# A helical minibinder against a TetR-family C-terminal domain

The starting design is a 64-residue minibinder that rests its first and third helices against a mostly helical surface. Its target is an alphaproteobacterial protein containing a TetR transcriptional regulator C-terminal domain of the Proteobacteria type.

Target sequence: MMLGARDVMLDVFEHPSRNGMVADLHNFAWAYADTVMRPDMLSLARLIIGEVSRFPEIGRAYQASGPDHLLRGIMRYLEDQRDAGRLTFDDAELAAQDLWGLILSAPRTQALYMPDAVPDRATLRRYITNGLRVFLKAYSTHPTQDQDQLAALVQPEPK

Starting design: MLSPSIKEAIKAIKTILKAFFGYDDDETEEKVDEILDDIKDIDDEEDIRDELKKIIVAILKEVA

On binder helix 1, T15, I16 and F20 together cover target D40, M41, L44 and S65, while A19 makes a backbone-to-backbone hydrogen bond with target A5. On helix 3, I56, V57 and L60 lie along target F55, I58, A61 and Y62. Binder E46, K53 and K61 form salt bridges with target R54, E51 and E57, respectively.

All structures and effects on binding described here come from computational prediction, not from experiment. Mutations are always in the binder, and each mutant is built on and compared with the best design so far.

## Around target L47 and I58

I56L probably gives a worse binder. Leucine touches target I58 just as isoleucine does, so the contacts do not explain the loss. The two side chains branch at different carbons, which may matter for the fit.

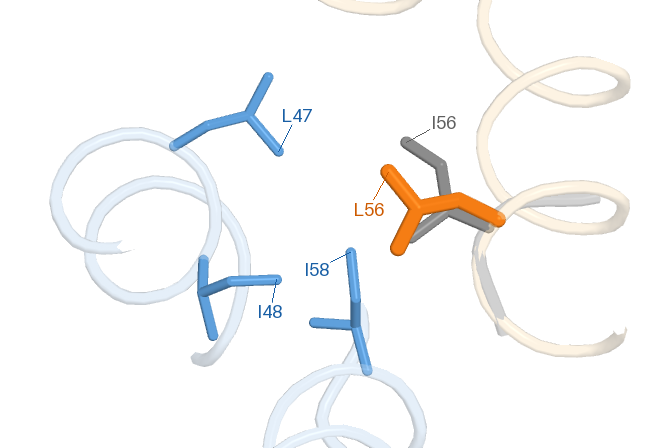
I56L beside target L47, I48 and I58, with the old side chain in gray, the new one in orange and target residues in blue. Dashes in these pictures mark polar contacts in a single prediction; the text goes by what most predictions agree on, which may be fewer bonds.

E8K makes no real difference to predicted binding. The glutamate only grazes target S43 and L47, and the lysine only L47. With so little contact, the position seems to tolerate either charge.

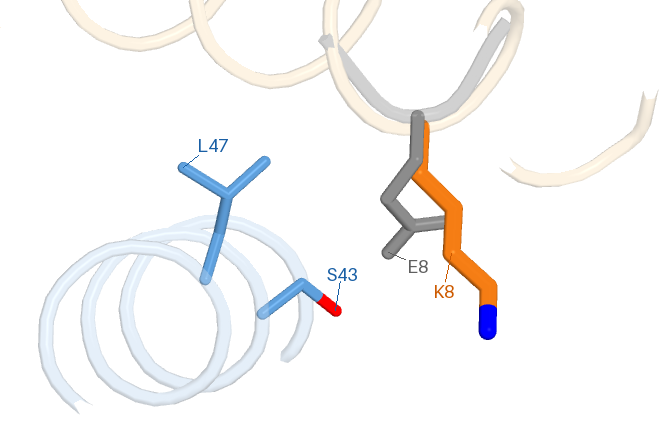
E8K near target S43 and L47.

## Helix 1 and the patch around target M41

For A19E+K54Y, the predicted outcome is unchanged affinity. E19 keeps the backbone hydrogen bond, lies against target A5 and M41, and forms a salt bridge with target R38. It also approaches target D40, whose like charge may cancel the benefit. Y54 settles on target F55, which the lysine hardly reaches.

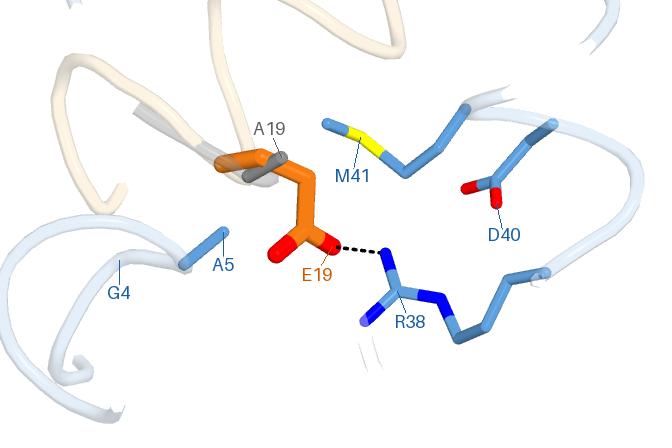
A19E among target A5, R38, D40 and M41.

Following T15V+A19D+V57L, the binder is expected to bind about as strongly as before. D19 likewise pairs with target R38 while sitting near D40, and it adds a backbone hydrogen bond to target R6. V15 loses target M41 and L57 loses target I58, so gains and losses may balance.

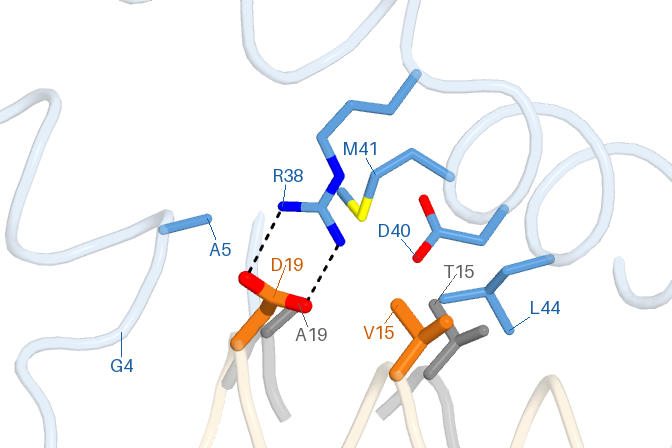
A19D and T15V with target A5, R38, D40, M41 and L44.

I16F+A19V+E46A is probably a much worse binder. F16 still meets target L44 and V19 reaches target M41, but A46 gives up the salt bridge to target R54, and binder F20 loses target S65. Crowding by the new ring, valine's low helix propensity or the missing charge could each contribute.

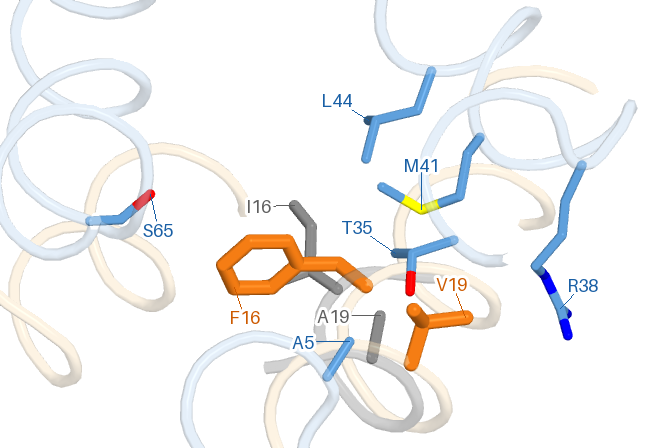
A19V and I16F with target A5, M41, L44 and S65.

I16R+F20S+K61R makes predicted binding far weaker. R16 trades packing on target L44 for a hydrogen bond to target S65, S20 leaves target M41 and S65, and R61 loses the salt bridge to target E57. Stripping two hydrophobic side chains from the interface is a likely cause, although no mutation is tested alone.

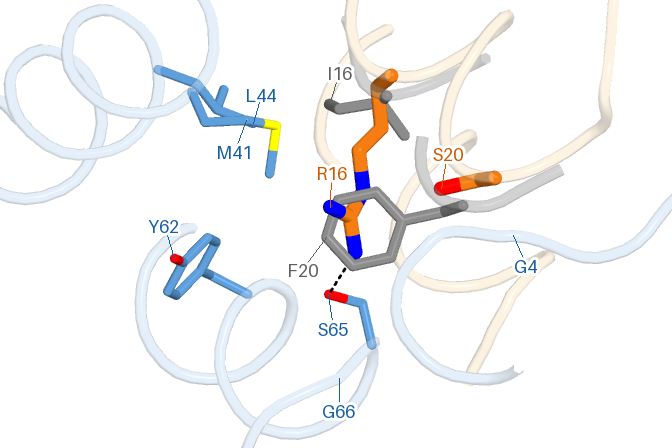
F20S and I16R with target G4, M41, L44 and S65.

For F20M+K54E, the prediction is essentially no change in affinity. M20 leans on target Y62 in place of M41 and S65, and E54 comes into contact with target F55. Position 20 apparently accepts another large hydrophobic residue. The starting design remains the best design so far.

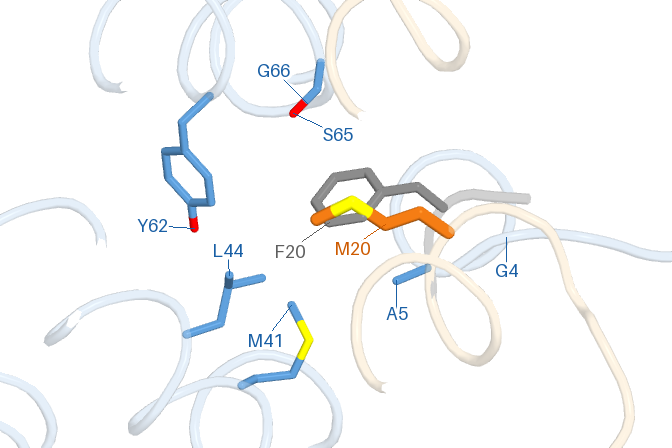
F20M with target M41, L44, Y62 and S65.

## Along helix 3

Following V57Y, the binder is predicted to bind more strongly. Tyrosine keeps valine's contacts with target F55, E57 and I58 and extends to A61, while binder I56 gains target L47. The broader packing seems to outweigh the loss of the salt bridge between binder K61 and target E57. V57Y is carried forward.

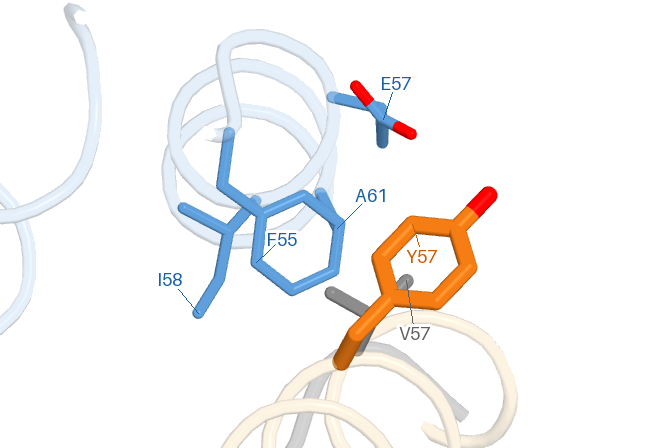
V57Y against target F55, E57, I58 and A61.

V63R is probably a neutral change. Arginine keeps the contact with target S65 and forms a salt bridge with target D7, but it also lies against the positive target R6. Attraction and repulsion may offset each other, and the mutation is not kept.

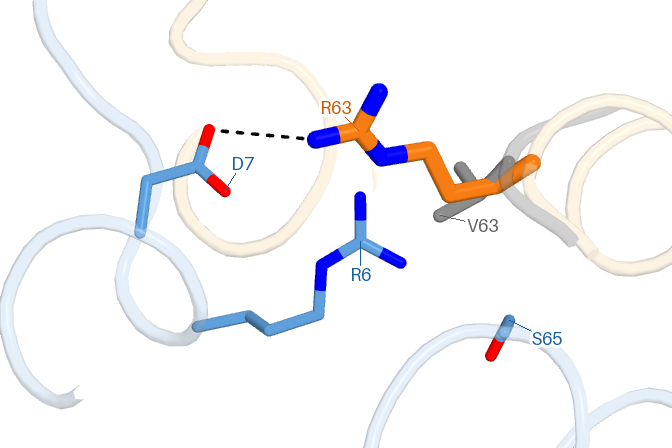
V63R beside target R6, D7 and S65.

K53V+V63A makes modelled binding stronger. V53 still touches target E51 and F55 without holding a positive charge near target R54. Binder R49 takes over the salt bridge to target E51, though it too is near R54. A63 exchanges packing on target S65 for a backbone hydrogen bond to target R6, and the backbone of binder A64 bonds to target H69. Either mutation could be responsible, and both join the best design so far.

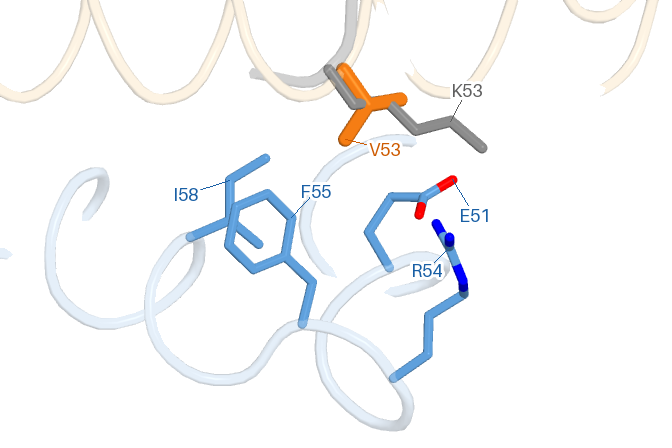
K53V with target E51, R54, F55 and I58.

## The central surface, from target L44 to Y62

For A12E, the predicted outcome is a loss of affinity. Alanine just brushes target L44 and L47, whereas glutamate presses on both and hydrogen-bonds to target S43 and the L44 backbone. Drawing a charge out of water and placing it beside leucines plausibly costs more than these bonds return.

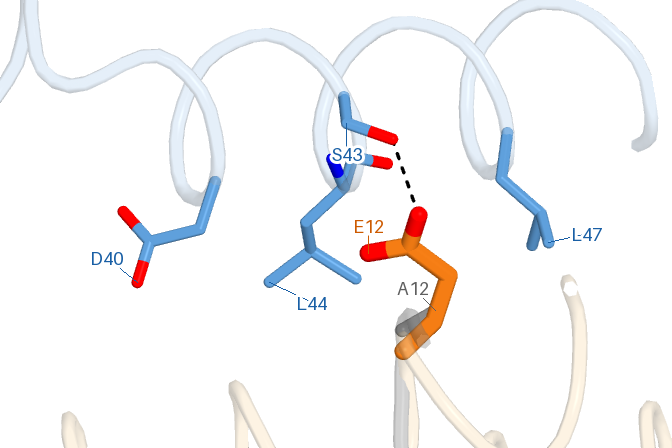
A12E with target D40, S43, L44 and L47.

Following I56W+L60M, the binder is expected to bind much more weakly. Both residues touch more of the target: W56 adds E51 and I58, and M60 adds I48 and I58. However, binder Y57 loses target F55 and I58, and the hydrogen bond to target H69 disappears. The extra bulk may push helix 3 out of its seat.

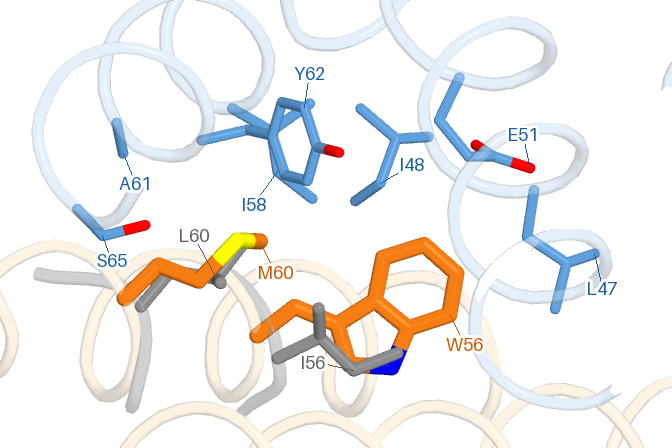
L60M and I56W with target L47, I48, E51, I58, A61 and Y62.

E8D+F21Y+L60A probably yields a worse binder. Positions 8 and 21 have little contact with the target before or after, while A60 keeps target A61 but no longer reaches Y62. Removing the leucine is the likeliest cause, though it is not isolated here.

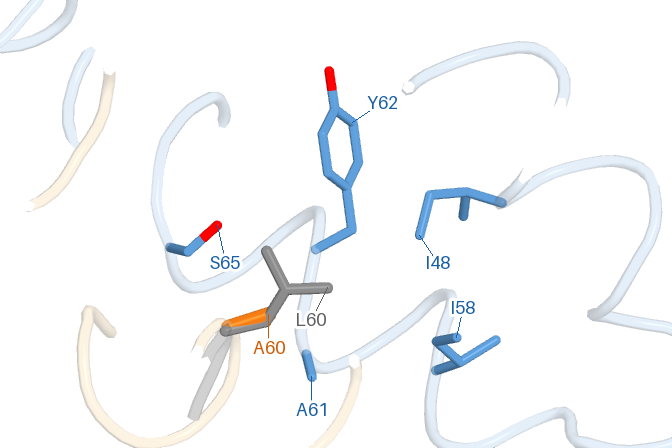
L60A with target I58, A61, Y62 and S65.

Y57R+A63K makes computed binding far weaker. R57 keeps target F55 and forms a salt bridge with target E57, but it abandons target I58 and A61. K63 loses the backbone hydrogen bond to target R6. The new charge pair appears to be poor compensation for these combined losses.

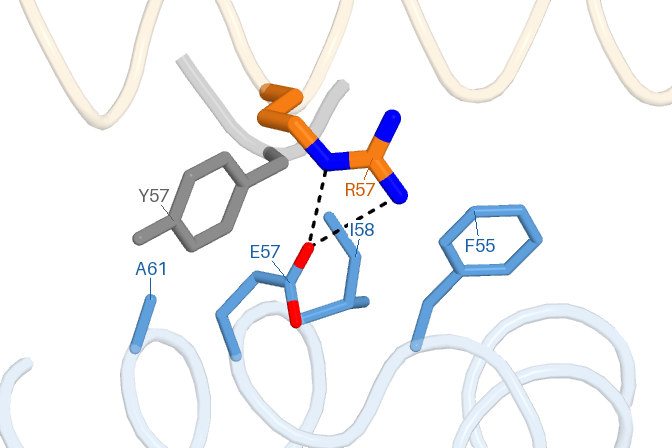
Y57R against target F55, E57, I58 and A61.

## Near target R38 and E51

For M1S+A9H+A19M, the predicted outcome is a gain of affinity. H9 rests on target L47, which alanine only skims, and hydrogen-bonds to target E51. M19 retains the backbone bond and lies across target A5, R38 and M41, bringing no negative charge toward D40. Position 1 makes no lasting contact either way, so H9 and M19 are the likelier contributors. All three mutations are kept.

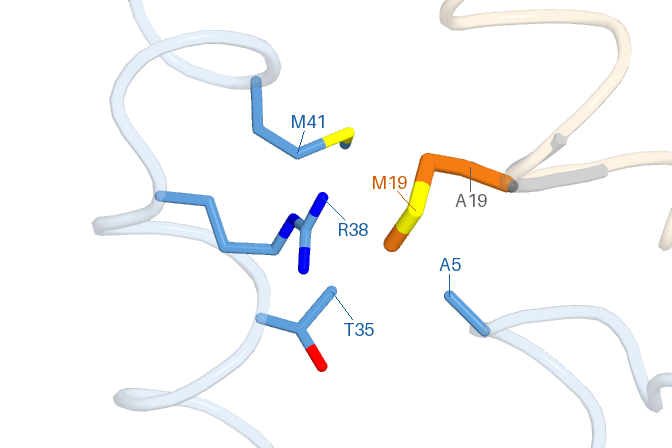
A19M with target A5, T35, R38 and M41.

Following D50E+V53W+I56M, predicted binding is about as strong as before. E50 preserves the aspartate's salt bridge with target R54, and W53 spreads onto target L47, I48 and I58. Meanwhile, M56 makes only glancing contact and binder H9 loses its bond to target E51. The changes may cancel, and none is retained.

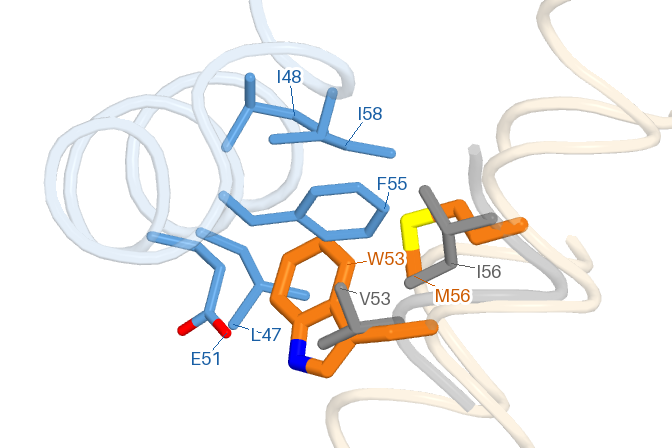
V53W and I56M with target L47, I48, E51, F55 and I58.

## The whole interface

The best design overall is M1S+A9H+A19M+K53V+V57Y+V63A. It is predicted to bind far better than the starting design, and its interface is modelled with confidence.

Final design: SLSPSIKEHIKAIKTILKMFFGYDDDETEEKVDEILDDIKDIDDEEDIRDELVKIIYAILKEAA

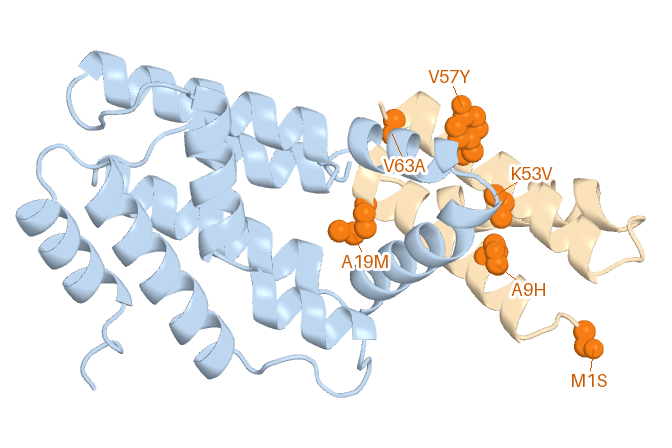
The final complex, with the target in pale blue, the binder in pale orange and side chains that differ from the start as orange spheres.

The predictions favor a hydrophobic core shared by both helices: I16 on target L44, a large nonpolar residue at 20 near target M41 and Y62, I56 on target I58, and L60 on target A61 and Y62. Tyrosine at binder position 57, reaching target A61, is the one gain traced to a single mutation.

Around this core, the predictions favor mostly uncharged residues, although the evidence comes from combined mutations. These are histidine at 9 by target L47 and E51, methionine at 19 across target R38 and M41, valine at 53 on target F55, and alanine at 63. Backbone hydrogen bonds to target A5, R6 and H69 and a salt bridge to target R54 line the edges.

The same predictions argue against charges at binder positions 12, 16 and 57, small residues at 20 and 60, and added bulk in the 56 and 60 pair. New salt bridges next to a like charge, as at 19 and 63, show no net benefit. Extra contacts appear to help when their chemistry suits the surface and they leave the neighboring packing largely intact.